# Side-chain substitutions in a minibinder against a bacterial ABM domain

The starting design was an 88-residue minibinder that laid its β-strands across a largely helical surface of its target, a bacterial ABM domain-containing protein.

Target sequence: MEERITIACYKPKSGKAEALRQLMKTHLPTLKEQKLVTERASIMMEAKDGTILEVFEWKSQAAIDQAHSNPAVLKMWEKFGEVCEYIPIGKVEEAADLFSGFTPFI

Starting binder sequence: LKDVSEEEFERVLARVKEVLSEREEFREAVREADEYTVKYIEGPWYFAMLRNAETGRPIKADAKLDENGNIKVLIVYRGYGPDAVIRQ

Structure prediction before any mutation:
Amino acid sequence: MEERITIACYKPKSGKAEALRQLMKTHLPTLKEQKLVTERASIMMEAKDGTILEVFEWKSQAAIDQAHSNPAVLKMWEKFGEVCEYIPIGKVEEAADLFSGFTPFI
Amino acid sequence: LKDVSEEEFERVLARVKEVLSEREEFREAVREADEYTVKYIEGPWYFAMLRNAETGRPIKADAKLDENGNIKVLIVYRGYGPDAVIRQ
């Protein structure tokens, strides 16, 4: 199996929650345009502290490696660095619940 | 990705190590690293990887350099996507 699924967590910086929400709308479309992810629909959700979680599927480890040297992807991820911090899912408060619940992000 | 000169290799690596070492979460990995890769991507961007051969755990980074050769932005990866974006 070549595909890889990730759970990415984006904690907005102070005053940047709306900017992050707008950038999130571009994330999977950019990766898809660069042919780095599969056709599987992603799932996005919002934690009560404003952290956005994104579950999505990379085509392969090779696609992940290529993303790290893809100029369009690097330009996009540089913008994410202005508005959020990346945190592990274990630091999302809801992750400690037996059945974690989140607000849908559309 | 393109090879870099020996001078570029040493310069970029040294700067990446410095920036990573300023963050507590990355210091141990930098200290333990004994294998290194530096490649040129495009424009101001370089790719670097630091790895301990015995543990096999890498830190990967994309370094955006300014006109003086200092790091302006470092995107750090330990997994499938960015772990941190460090701005100087």

At the center, binder Trp45, Asp62, Ile75 and Tyr77 covered a patch formed by target His68, Leu74 and Trp77. Binder Lys60, Lys64 and Arg87 made salt bridges with target Asp65, Glu78 and Glu82, respectively, while a loop carrying Tyr80 and Pro82 reached toward the target's strands.

Each variant was built on the best design so far, the incumbent, and compared with it. Every structure and every gain, loss or tie described here was computed rather than measured.

## V85A

Introduced into the binder, V85A severely compromised predicted affinity. Val85, in the fifth strand, had rested against target Gly81, and with alanine no reliable binding arrangement emerged. Glycine has no side chain, so the binder may have needed valine's bulk to fill the space above it.

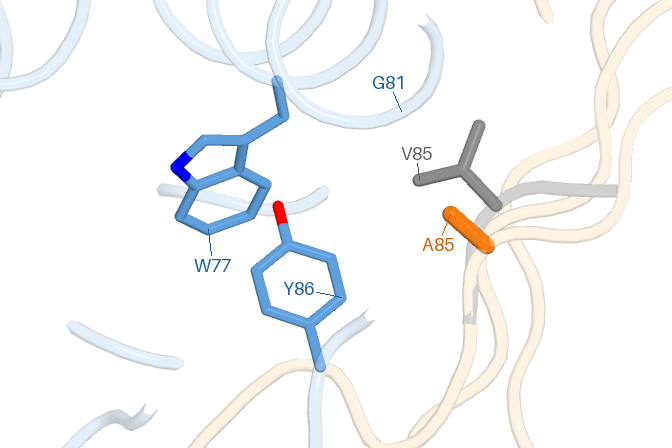
V85A near target Trp77, Gly81 and Tyr86, with the old side chain gray, the new one orange and target residues blue. Throughout, dashed lines are the polar contacts of just the one model drawn; the text follows the consensus of the predictions, so the two can differ.

## I41T

As a result of I41T, predicted affinity fell sharply. Ile41, in the first strand, had leaned on target Ser69, but the threonine variant could not be placed with confidence. Threonine keeps the branched shape but is smaller and more polar, suggesting that nonpolar bulk mattered here.

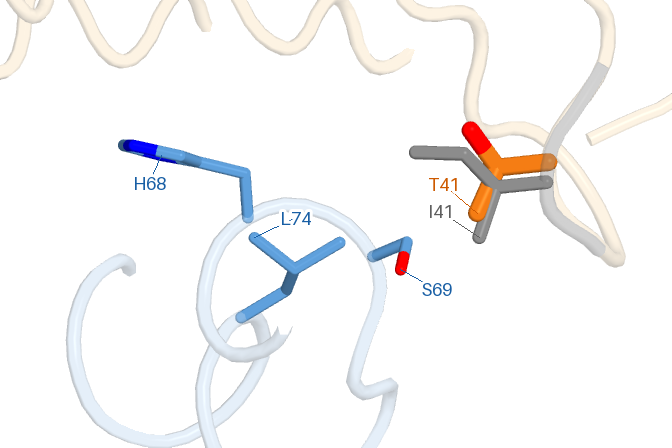
I41T beside target His68, Ser69 and Leu74.

## D83L

D83L reduced modelled binding. Both aspartate and leucine only grazed target Tyr86 from the fifth strand, while binder Tyr80 lost contact with target Thr6. Leucine probably gained little burial in exchange for the charge it removed.

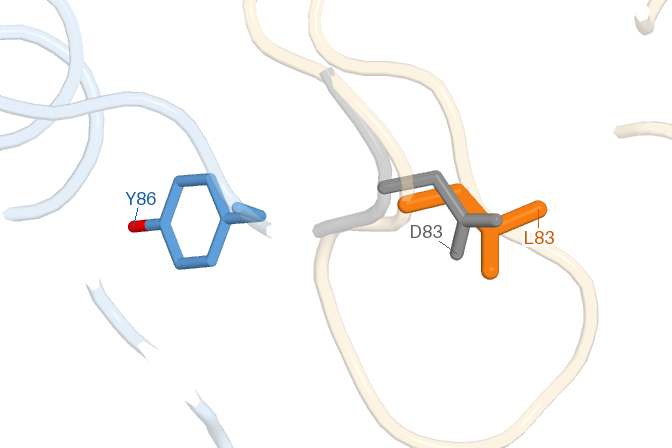
D83L with target Tyr86.

## E42D

Given E42D, the variant was expected to bind about as well as the incumbent, which stayed in place. The shorter acid still lay against target Pro71 from the first strand. Binder Leu1 left target Ser69 and the salt bridge from binder Lys60 to target Asp65 disappeared, with no evident net cost.

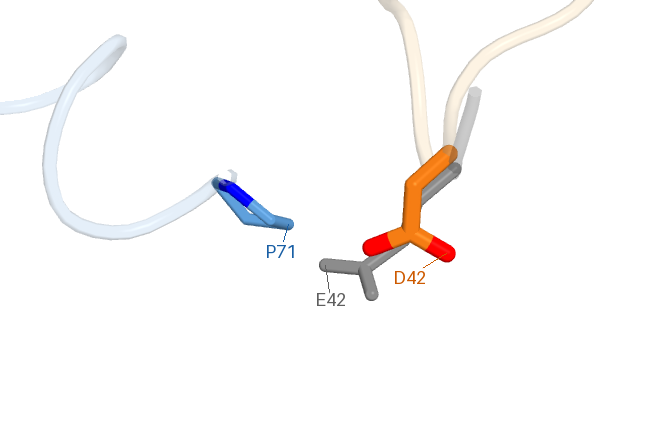
E42D next to target Pro71.

## D62E

The D62E variant roughly matched the incumbent in predicted binding and was not adopted. In the third strand, glutamate kept aspartate's contacts with target His68 and Leu74 and added a hydrogen bond to that histidine, as did the backbone of binder Tyr80. Those gains may have been offset as binder Leu1, Lys60 and Tyr80 lost their links to target Ser69, Asp65 and Thr6, respectively.

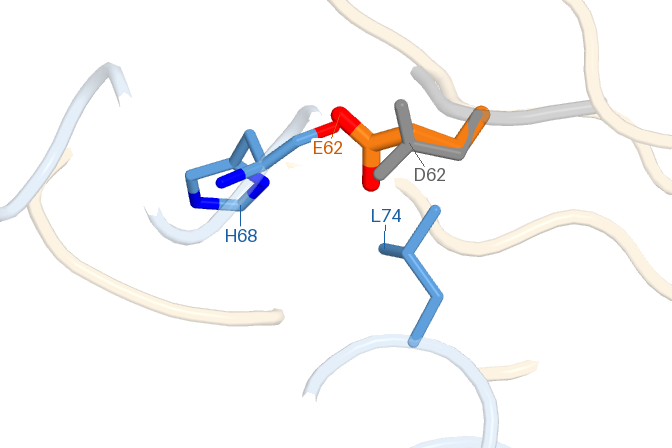
D62E alongside target His68 and Leu74.

## I41D

With I41D in the binder, predicted affinity was badly compromised. Isoleucine's contact with target Ser69 gave way to an uncertain binding arrangement. Like threonine, aspartate removed nonpolar surface, and its charge would be costly to bury.

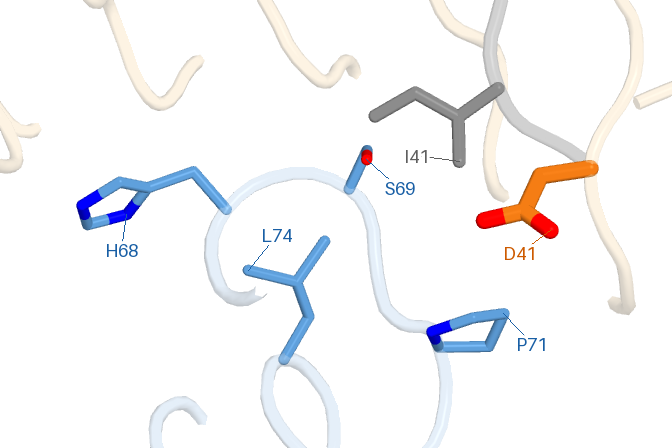
I41D near target His68, Ser69, Pro71 and Leu74.

## D83E

Following D83E, predicted affinity increased, and this variant became the incumbent. Glutamate, like aspartate, only brushed target Tyr86. Elsewhere, binder Pro82 gained contact with target His68, and binder Ile75 lost contact with target Leu74. Considering the leucine result, a longer side chain that stayed charged may have suited this peripheral site, though the contacts offered no clear explanation.

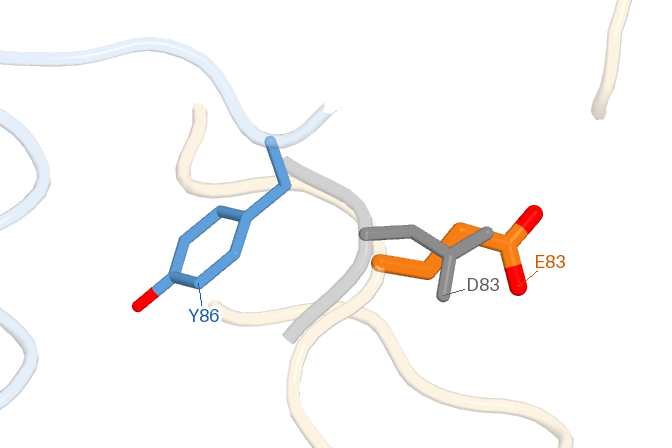
D83E with target Tyr86.

## Y80L

Y80L left modelled binding essentially as it was, so tyrosine stayed. In the incumbent, this loop residue touched target Arg4, Thr6 and Ile64, and its backbone hydrogen-bonded to target Trp58. Leucine retained all but the Thr6 contact, suggesting that a sizeable aliphatic group could stand in for the ring.

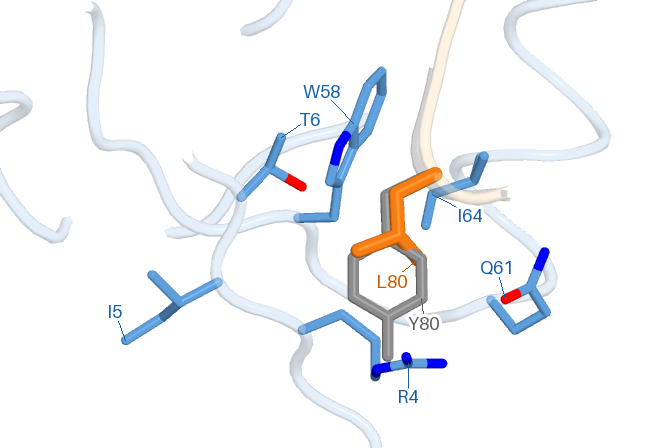
Y80L among target Arg4, Ile5, Thr6, Trp58, Gln61 and Ile64.

## G79A

The G79A variant was expected to fall short of the incumbent in binding. Gly79 had skimmed target Gln61 and Ile64, and alanine formed a backbone hydrogen bond to Gln61. However, neighboring binder Tyr80 lost its contact with target Thr6 and its backbone bond to target Trp58. The added methyl group may have restricted the loop's shape.

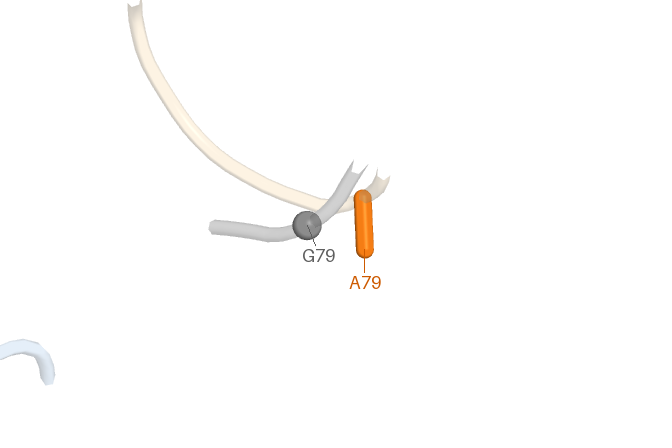
G79A, with no target residue close enough to be drawn.

## E42N

In predicted binding, E42N underperformed the incumbent. Asparagine made only glancing contact with target Pro71, where glutamate had sat firmly, and binder Leu1 left target Ser69. Since the similarly sized aspartate had been tolerated despite the same Leu1 loss, the missing charge or looser proline contact was the likelier cause.

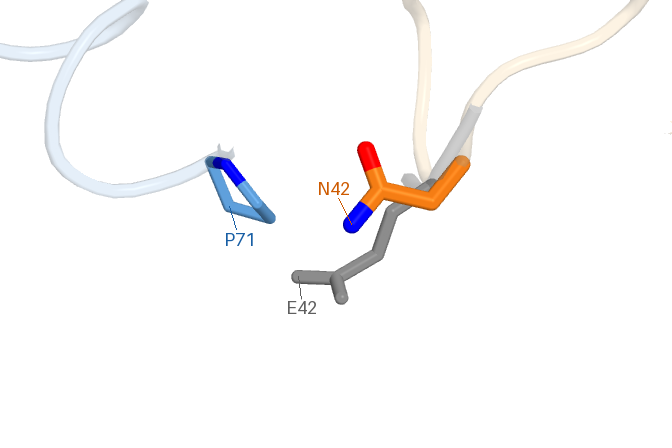
E42N next to target Pro71.

## D62N

Placed in the binder, D62N roughly conserved predicted affinity and was not carried forward. In this incumbent, Asp62 already hydrogen-bonded to target His68 and touched target Leu74. Asparagine kept its predecessor's contacts and also bonded to the histidine's backbone. Neither the negative charge nor extra hydrogen bonding seemed to matter much.

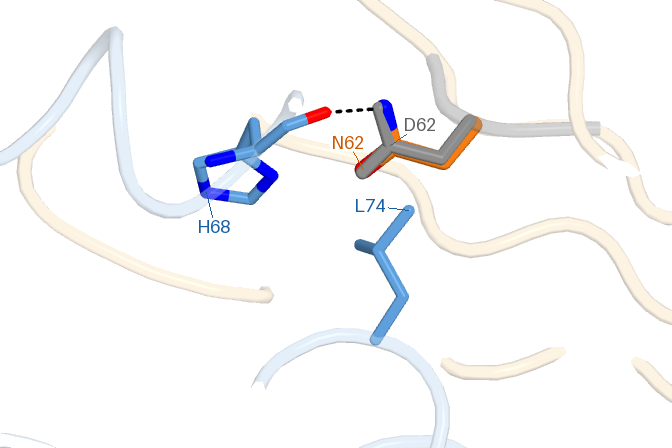
D62N alongside target His68 and Leu74.

## G81T

With G81T, predicted affinity decreased. Binder Gly81 had lightly touched target Ile64 and His68, and threonine made only faint contact with target Thr6, Trp58 and His68. As with G79A, binder Tyr80 lost its links to target Thr6 and Trp58, suggesting that the loop relied on glycine's conformational freedom on both sides.

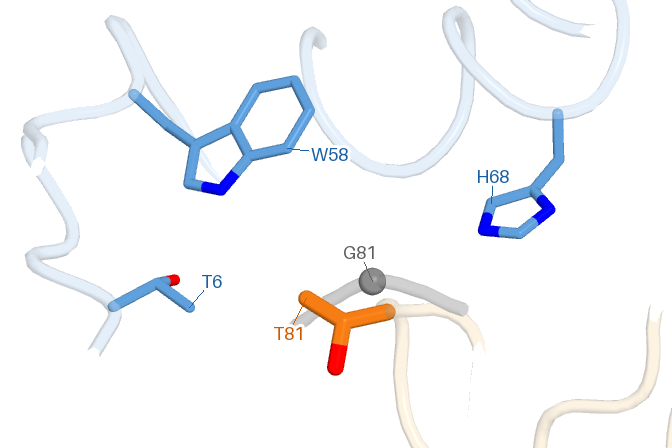
G81T near target Thr6, Trp58 and His68.

## D62P

D62P boosted modelled binding and joined D83E in a new incumbent. Proline gave up the hydrogen bond to target His68 but still lay against that residue and target Leu74. Binder Tyr77 gained a hydrogen bond to target Asp65, while binder Pro82 left target His68. The polar replacements had changed little, so proline's rigid, nonpolar ring plausibly suited the leucine surface better.

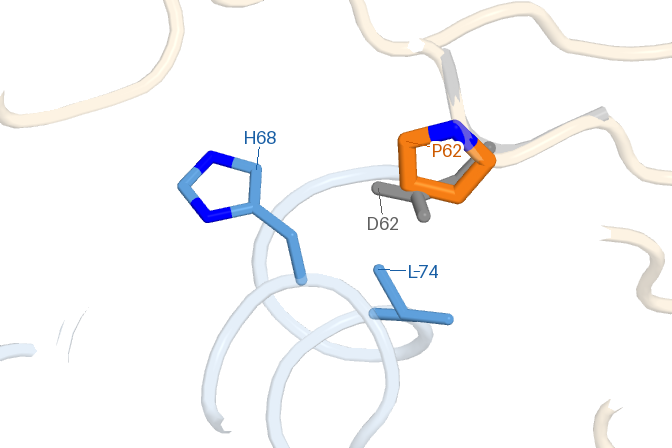
D62P alongside target His68 and Leu74.

## Y77F

Given Y77F, the variant was expected to far surpass the incumbent in binding, and it took over. Binder Tyr77, in the fourth strand, had touched target Ile64 and His68 and hydrogen-bonded to target Asp65. Phenylalanine instead nestled against target His68, Leu74 and Trp77. Removing the hydroxyl apparently let the ring settle into this hydrophobic and aromatic patch.

Nearby, binder Phe47 reached target Ser69, and binder Lys60 gained packing and a hydrogen bond with target His68. Binder Pro62 lost contact with that histidine, and binder Tyr80 lost its backbone bond to target Trp58.

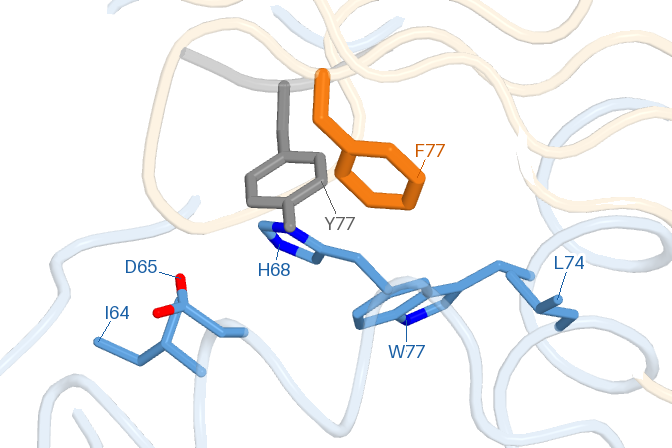
Y77F among target Ile64, Asp65, His68, Leu74 and Trp77.

## K60Y

The K60Y variant trailed the incumbent by a wide margin in predicted binding. Lys60, in the third strand, had paired a salt bridge to target Asp65 with a hydrogen bond to target His68. Tyrosine touched both and hydrogen-bonded to Asp65, but could not supply the charge. Binder Phe77 also lost contact with target Leu74, and binder Tyr80 lost a backbone bond to target His68, so the bulky ring may have unsettled the center.

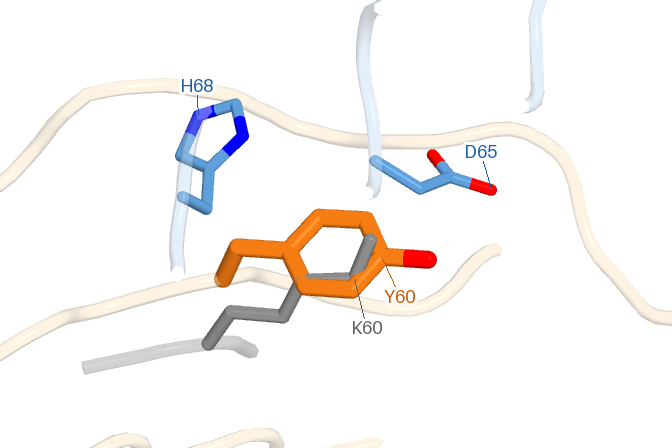
K60Y facing target Asp65 and His68.

## V85N

Introducing V85N lowered predicted affinity. Asparagine kept valine's contact with target Gly81 and added hydrogen bonds to target Tyr86 and the backbone of target Trp77. These perhaps failed to repay the cost of stripping water from the amide. Together with the alanine result, this pointed to a need for both bulk and nonpolar character.

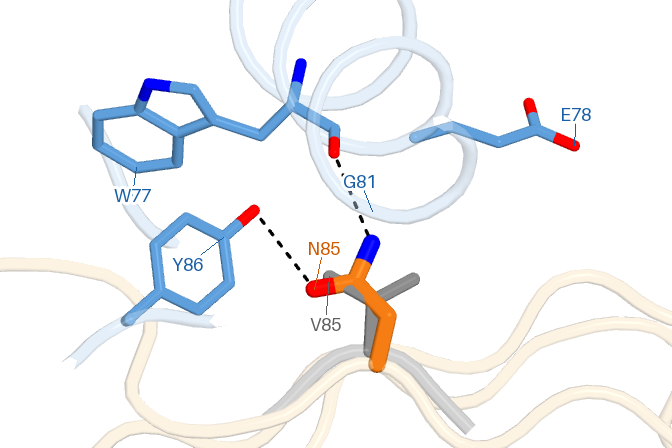
V85N near target Trp77, Glu78, Gly81 and Tyr86.

## The final design

The best design carried D62P/Y77F/D83E and was predicted to bind far better than the start, with a confidently modelled interface.

Final binder sequence: LKDVSEEEFERVLARVKEVLSEREEFREAVREADEYTVKYIEGPWYFAMLRNAETGRPIKAPAKLDENGNIKVLIVFRGYGPEAVIRQ

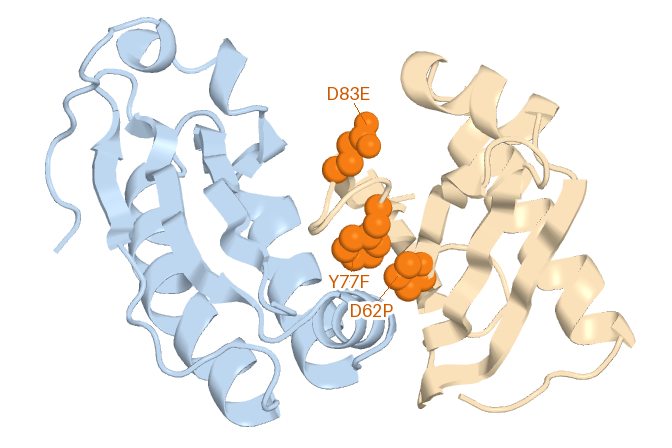
The final complex, with the target pale blue, the binder pale orange and the side chains that differ from the start as orange spheres.

## What the target wants from a binder

The predictions favored nonpolar cover over target His68, Leu74 and Trp77, supplied above all by phenylalanine at binder position 77, with proline at 62 and the untested Trp45, Phe47 and Ile75 alongside. They also favored branched hydrophobic residues at binder positions 41 and 85, facing target Ser69 and Gly81.

Around this center, the models preferred lysine at binder position 60, opposite target Asp65, and binder Lys64 and Arg87, also untested, bridged to target Glu78 and Glu82. Binder position 42 accepted either acid, 83 did best with glutamate, and 80 accepted tyrosine or leucine between glycines.

The predictions argued against smaller or polar residues at binder positions 41 and 85, the neutral replacements tried at 42, 60 and 83, and side chains at 79 and 81. An added hydrogen bond was a poor guide to predicted affinity, and the largest step forward came from removing a hydroxyl group.